# Nanobody substitutions against a bacterial SCP orthologue domain

The target is a bacterial SCP orthologue domain-containing protein from Actinomycetes.

Target sequence: MKHLHGPELSAEARRGVEKVAPWVRSPDDQPRPPRADVAAAVRLSLKVLEELAPGHSVEVRVPPFGAIQCIAGLEHRRGTPPNVVQCSPLTWLRLVVGEEDFFGSDADTSGTRASSIAEHLPLFRI

Starting nanobody, numbered sequentially: EVQLVESGGRLVRTGGSLRLSCAASGSISSLHKMGWFRQAPGKEREVVALIKLSDGRTWHADFVKGRFTISRDNAKNTVYLQMNSLKPEDTAVYYCAAYYRGKKDGYWGQGTQVTVSS

Here is the predicted structure of the unmutated complex.
């Protein structure tokens, strides 16, 4: 994969998210998209957050497709609780487009700084 | 829909303690999370603490960790915020919030004023 960043990354992430948007908006009424399309949307949008809020204080995990570290501040040290957000691909993509509020979502959060990513959501208006 | 009624806000001195209550009624059986937010004059509303209703797991913002504690009484459908070591910076309207799973927006109470004097 070539290193996407800046406007090119944002454009590719938006395109990837838009490709799966009908399902993201209405998951009970729309067929699940091909795995590759969901994976691309997740990975590209995670990279957008990583670039927008660089750092190592919070880990965002979206199994099985990817994980990043983000948010400035102290990196997690051994012996302290990690700051982790973990959620499904669907939940992540709904947060990305503003279909769910972070605080009311199914995202599993641990550590006192994990909710810091909420300040950067949604990533796209579509 | 759920209705939320906050109570307990009042004037307290710096270093004091206060307990806020939020009673939930209406469509409460399918609620996913409840919590507390606050809004000081001229500032945006900010999260204070959350509780997941299925298992009781809690989360607290960094700025209140160790001073404020969210809890609940399942029998009464009530969520509490115990506030200790209050500072003037804690002066705000405190709002109870509730969320259903998968919904875009939360539901809010009318708010209760907390004022911390020096």
């Amino acid at each position: 994969m070539k290193h996407l960043h800046g406007p090119e990354l944002s454009a590719e992430a938006r395109r990837g998210v838009e490709k799966v948007a009908p399902w993201v908006r209405s998951p009970d009424d729309q067929p699940r998209p091909p795995r590759a399309d969901v994976a691309a949307a997740v990975r590209l949008s995670l990279k957008v957050l990583e670039e927008l809020a660089p750092g190592h204080s919070v880990e965002v995990r979206v199994p099985p497709f990817g994980a990043i570290q983000c948010i400035a501040g102290l990196e997690h040290r051994r012996g302290t609780p990690p700051n982790v957000v973990q959620c499904s691909p669907l939940t992540w993509l709904r947060l990305v487009v503003g279909e769910e509020d972070f605080f009311g979502s199914d995202a599993d959060t641990s550590g006192t700084r994990a909710s810091s990513i909420a300040e950067h959501l949604p990533l796209f208006r579509i | 829909e759920v209705q939320l009624v906050e109570s307990g806000g009042r004037l307290v001195r710096t270093g004091g303690s206060l307990r806020l209550s939020c009673a939930a009624s209406g469509s409460i059986s399918s609620l996913h999370k409840m919590g507390w937010f606050r809004q000081a004059p001229g500032k945006e509303r900010e999260v204070v603490a959350l509780i997941k209703l299925s298992d009781g797991r809690t989360w607290h913002a960094d700025f209140v960790k160790g001073r404020f504690t969210i809890s609940r009484d399942n029998a009464k459908n009530t969520v509490y915020l115990q506030m200790n070591s209050l500072k003037p910076e804690d002066t705000a309207v405190y709002y109870c919030a509730a969320y259903y799973r998968g919904k875009k927006d939360g539901y809010w109470g009318q708010g209760t004023q907390v004022t911390v004097s020096s």

All structures here are modelled, so every effect on binding is a prediction rather than a measurement.

## CDR2 and CDR3 against the target's aspartates

Trial 1. Binder R57 and R101 form salt bridges with target D108 and D106, respectively, while binder Y99 rests on target D101, F103 and G104. What does R57K/Y99F/R101K do?

Prediction: The modelled interface deteriorates. F99 and K101 preserve their predecessors' contacts, but K57 loses its bridge, and binder L50 and W59 lose contacts too. No single substitution can be blamed, and the starting design remains the incumbent.

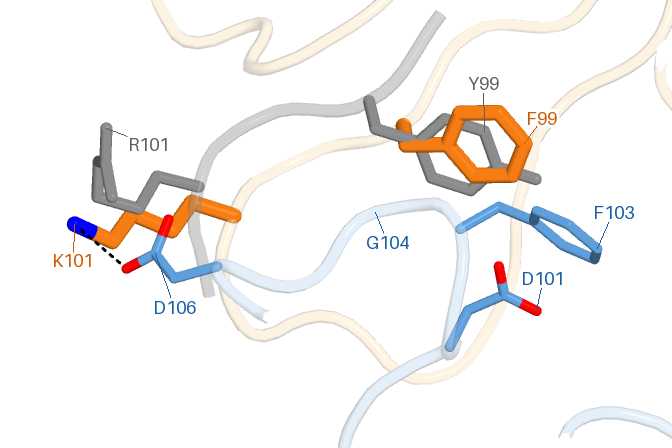
Y99F/R101K beside target D101, F103, G104 and D106, with old side chains gray, new ones orange and target residues blue. Dashes in these pictures mark polar contacts in a single prediction; the text follows the consensus of the predictions, so the two can differ.

Trial 2. Binder Y100 only grazes target G104, and binder R101 pairs with target D106. How does Y100R/R101L fare?

Prediction: It scores above the incumbent and replaces it. R100 remains peripheral, L101 lies against target S105 and D106, and binder K103 gains a backbone hydrogen bond with target D101. Packing may serve better here than an exposed salt bridge, though either substitution could be responsible.

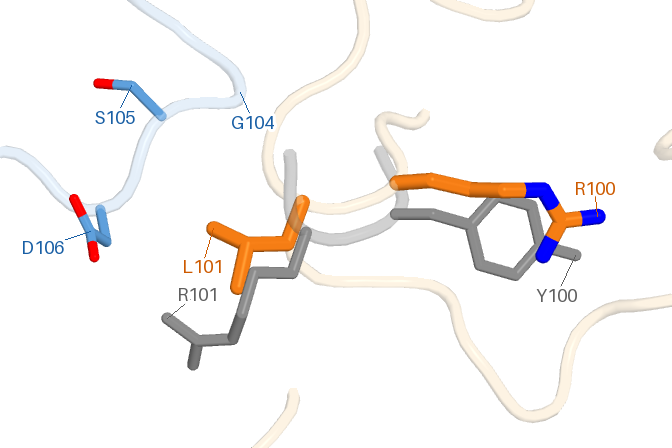
Y100R/R101L beside target G104, S105 and D106.

Trial 3. Binder R57 bridges to target D108. What happens with R57K alone?

Prediction: The substitution is predicted to be harmless, but it is not kept. K57 finds no stable partner, which suggests that the bridge contributes little.

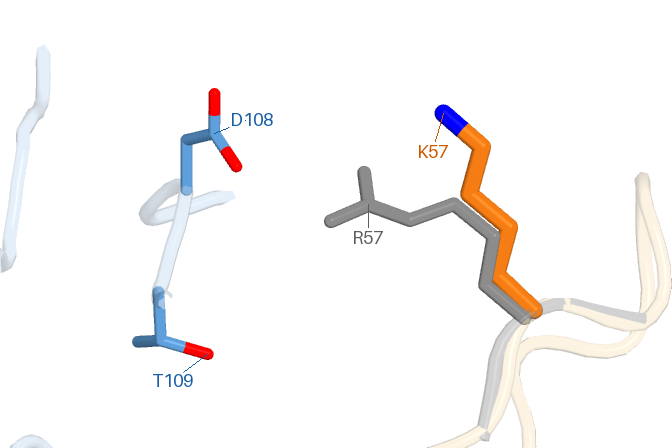
R57K beside target D108 and T109.

Trial 4. Binder R57 pairs with target D108, binder Y99 covers target D101, F103 and G104, and the backbone of binder G102 hydrogen-bonds to target R94. What follows from R57Y/Y99H/G102L?

Prediction: The calculation strongly disfavors it. No reliable pose emerges, so contacts cannot show why.

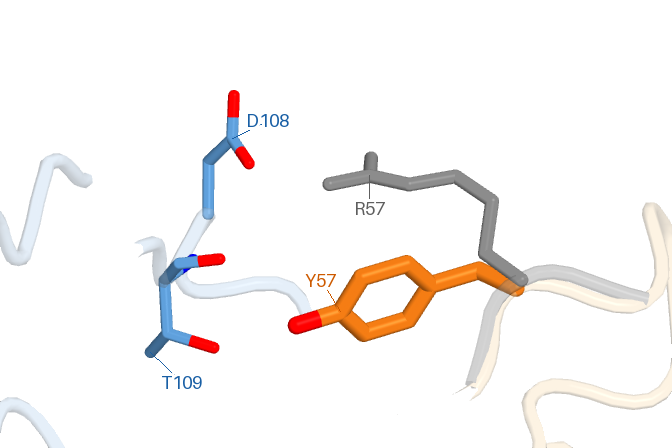
R57Y, laid onto the incumbent's pose, beside target D108 and T109.

## CDR1 and its neighboring loops along target residues 103–108

Trial 5. Binder H32 hydrogen-bonds to the backbone of target S105. What does H32Y change?

Prediction: The modelled interface improves, and this becomes the incumbent. Y32 trades the hydrogen bond for packing against target G104 and D106. Its larger ring probably covers more of the backbone that glycine leaves exposed.

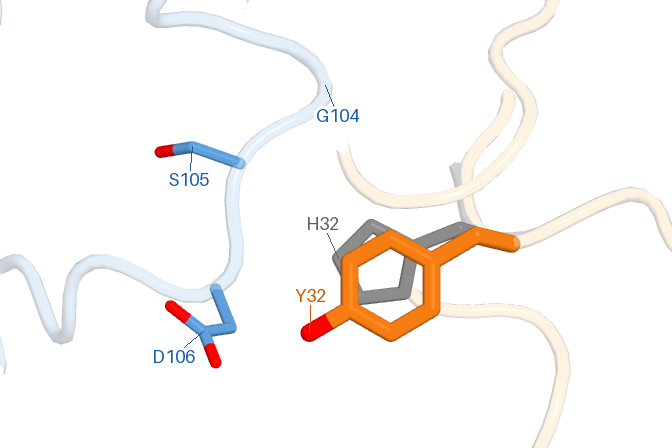
H32Y beside target G104, S105 and D106.

Trial 6. Binder L50 brushes target F103, while binder G102 makes backbone hydrogen bonds with target R94 and G104. How does L50I/G102D compare?

Prediction: It scores far below the incumbent and cannot be placed with confidence. Target E100 might repel the new aspartate, or the branching of isoleucine might fit poorly; this trial cannot separate the two.

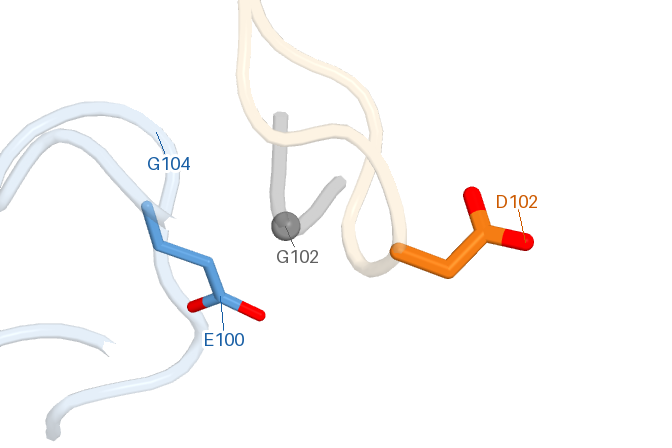
G102D beside target E100 and G104.

Trial 7. Binder G102 holds target R94 and G104 through its backbone alone. What is the effect of G102R?

Prediction: It scores level with the incumbent, which stays. R102 retains the backbone bond to target R94, contacts target L90, hydrogen-bonds to target T91 and forms salt bridges with target E100 and D106. These gains may be offset by its positive charge near target R94 and the loss of backbone bonds to target G104 and D101.

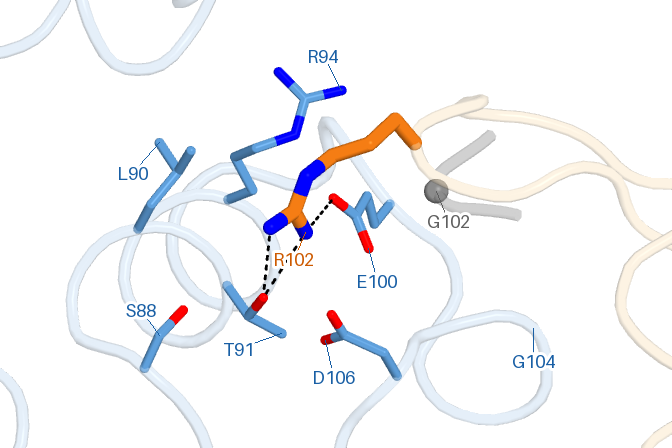
G102R among target L90, T91, R94, E100, G104 and D106.

Trial 8. Binder Y32 lies against target G104 and D106, and binder Y99 against target D101, F103 and G104. Where does Y32H/Y99F land?

Prediction: It scores below the incumbent. H32 touches target G104 and regains its bond to target S105, while F99 packs as tyrosine does. Undoing H32Y could explain the decline, leaving the role of the Y99 hydroxyl unresolved.

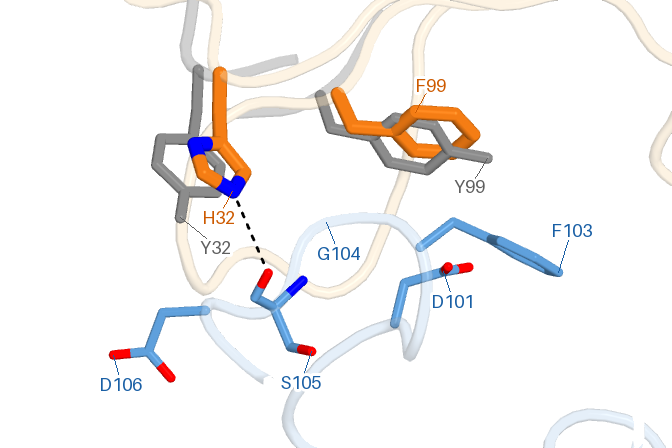
Y32H/Y99F beside target D101 and F103 through D106.

Trial 9. With Y32 in the binder, its R57 still pairs with target D108. What does R57K do in this setting?

Prediction: The calculation is again indifferent, and R57 stays. Lysine loses the bridge as before, supporting the inference that it is dispensable.

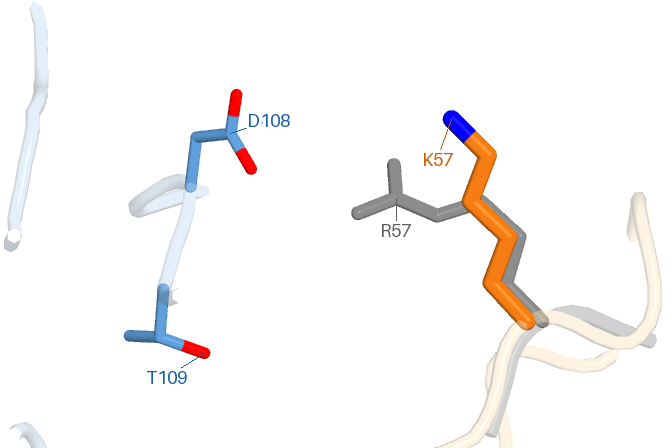
R57K near target D108 and T109.

Trial 10. Binder Y32 and Y99 together cover target D101, F103, G104 and D106. What comes of Y32L/Y99D?

Prediction: The pair is predicted to be very harmful, and the pose becomes uncertain. Removing both rings and placing a negative charge near target D101 are plausible causes.

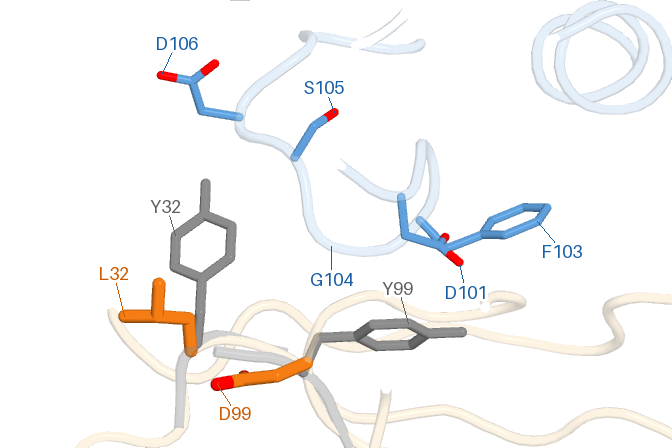
Y32L/Y99D, laid onto the incumbent's pose, beside target D101 and F103 through D106.

Trial 11. Binder Y32 contacts target G104 and shares target D106 with binder L101. How does Y32H/L101P fare?

Prediction: The modelled interface deteriorates. H32 bonds to the backbone of target G104 and still touches target D106, but P101 makes no lasting contact. Binder K52 gains a salt bridge to target D108, while binder G102 and K103 each lose a backbone bond. Proline may distort CDR3, adding to the cost of reverting Y32.

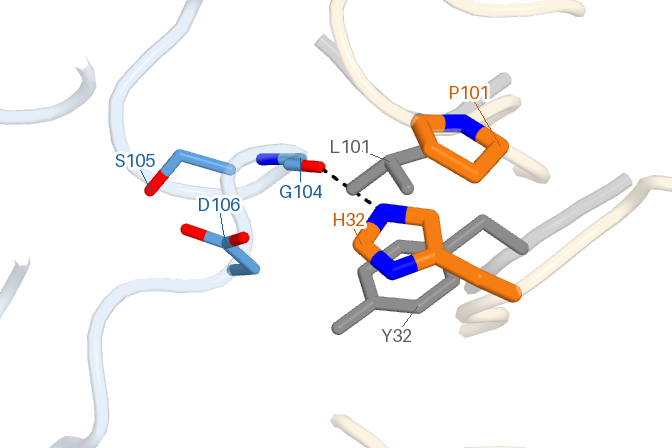
Y32H/L101P beside target G104, S105 and D106.

## The lysines of CDR1 and CDR3

Trial 12. Binder K103 shares a backbone-to-backbone hydrogen bond with target D101. What does K103Y do?

Prediction: It is disfavored by the calculation. Y103 only skims target E99, E100 and D101. Backbone bonds to target D101 and G104 disappear, although binder K104 gains one to target E99. A side chain can apparently matter by positioning the backbone around it.

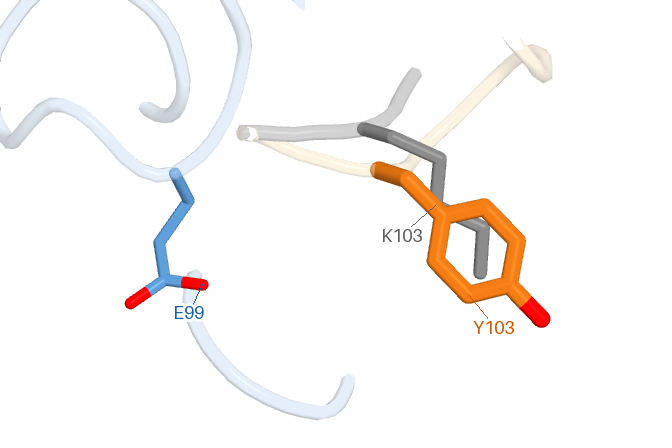
K103Y beside target E99.

Trial 13. Binder R57 pairs with target D108, binder Y99 covers target D101, F103 and G104, and binder K104 leans on target E99. What about R57H/Y99W/K104N?

Prediction: The combination is predicted to be harmful. H57 loses the bridge, W99 keeps the same partners, and N104 bonds to the backbone of target G98 while touching target E99 and E100. These contacts do not clearly explain the decline.

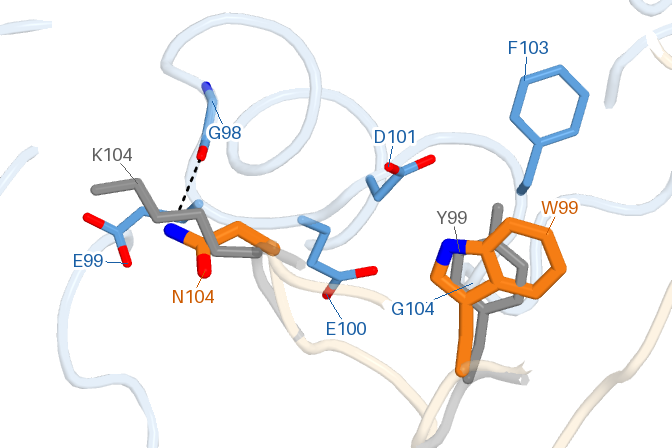
Y99W/K104N beside target G98 through D101, F103 and G104.

Trial 14. Binder K33 hydrogen-bonds to the backbone of target F103 and S105, and binder L101 touches target D106. What follows from K33L/L101H?

Prediction: It scores far below the incumbent, with no trustworthy pose. Leucine's side chain cannot donate lysine's hydrogen bonds, a likely cost, although L101H may contribute.

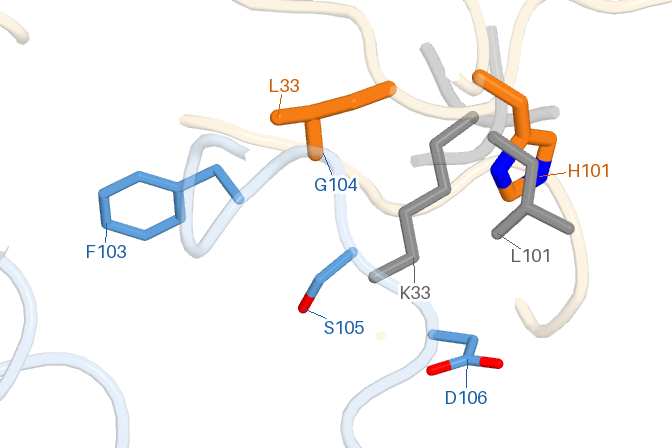
K33L/L101H beside target F103 through D106.

Trial 15. Binder Y32 and Y99 flank target G104, and binder K104 rests on target E99. How does Y32H/Y99F/K104R compare?

Prediction: The modelled interface deteriorates sharply. R104 gains a salt bridge to target E99 and H32 bonds to target S105, but binder K33 loses its own bond there, and F99 loses contact with target D101. The drop exceeds that of trial 8, suggesting that K104R hurts in this background despite its bridge.

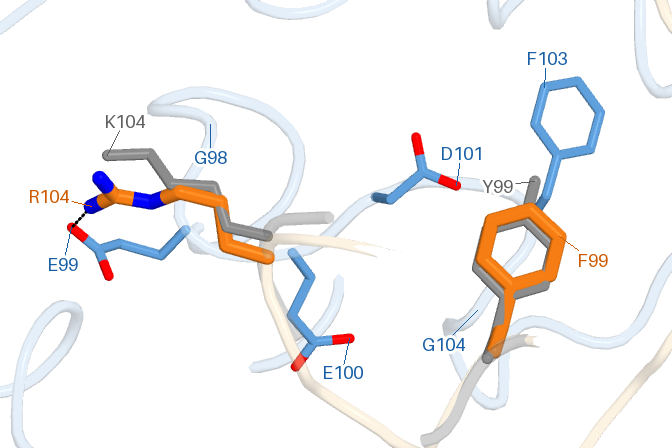
Y99F/K104R beside target G98 through D101, F103 and G104.

Trial 16. Binder K33 bonds to target F103 and S105, binder G102 to target R94 and G104, and binder K103 to target D101. What does K33G/G102F/K103N do?

Prediction: It is heavily disfavored, and the model finds no dependable placement. Disruption of this hydrogen-bond network is plausible but cannot be assigned to one substitution.

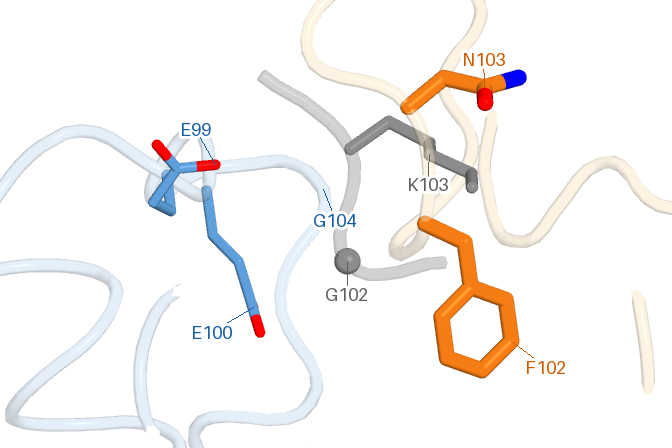
G102F/K103N, laid onto the incumbent's pose, beside target E99, E100 and G104.

## CDR2 and the rim of the interface

Trial 17. Binder G56 and D105 have no regular target partners, while binder W59 bonds to the backbone of target G111 and touches target T112 and S115. What comes of G56D/W59T/D105F?

Prediction: The calculation favors it, making it the incumbent. Neither D56 nor F105 engages the target consistently, and T59 only grazes target T109. The contacts leave the gain unexplained, and no one substitution can be credited.

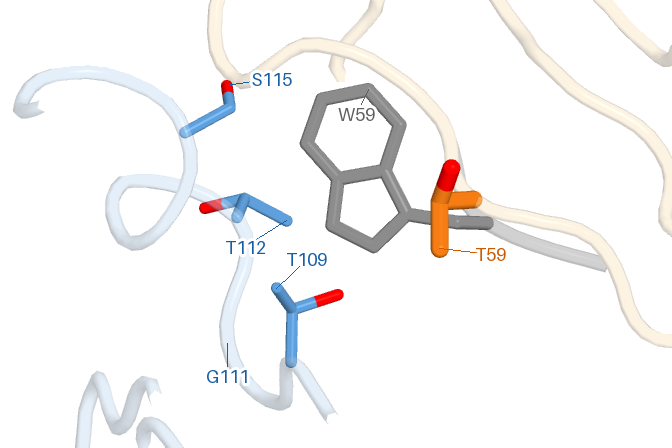
W59T beside target T109, G111, T112 and S115.

## The whole interface

The best design carries H32Y/G56D/W59T/Y100R/R101L/D105F. It scores far above the starting nanobody, and its interface is predicted with confidence.

Final sequence: EVQLVESGGRLVRTGGSLRLSCAASGSISSLYKMGWFRQAPGKEREVVALIKLSDDRTTHADFVKGRFTISRDNAKNTVYLQMNSLKPEDTAVYYCAAYRLGKKFGYWGQGTQVTVSS

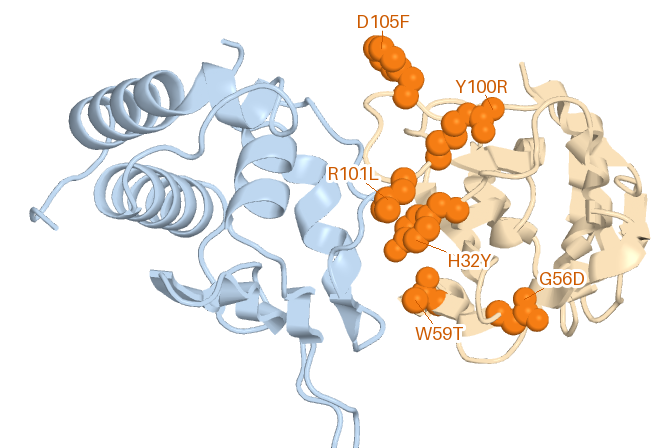
The final complex, with the target pale blue, the binder pale orange and side chains that differ from the start as orange spheres.

The predictions favor a binder that grips the target's loop from E99 to D106 through packing and backbone hydrogen bonds. On the binder, tyrosine is preferred over histidine at 32, the only gain traced to one substitution. The favored design also has hydrogen-bonding K33, aromatic Y99 and nonpolar L101, the last introduced together with R100. Hydrophobic binder residues F37, V47 and L50 surround target F103, while the backbone of binder G102, K103 and K104 bonds to target R94, G104, D101 and E99. Farther out, binder D62 holds target T112, whereas the contacts of binder R57 and W59 appear expendable.

The calculations argue against tyrosine at binder position 103. With less certainty, because the substitutions come in groups, they also discourage replacing binder K33, Y99 or K104, or introducing proline at 101 or aspartate at 102. Extra salt bridges alone do not predict a better interface, even against this acidic loop.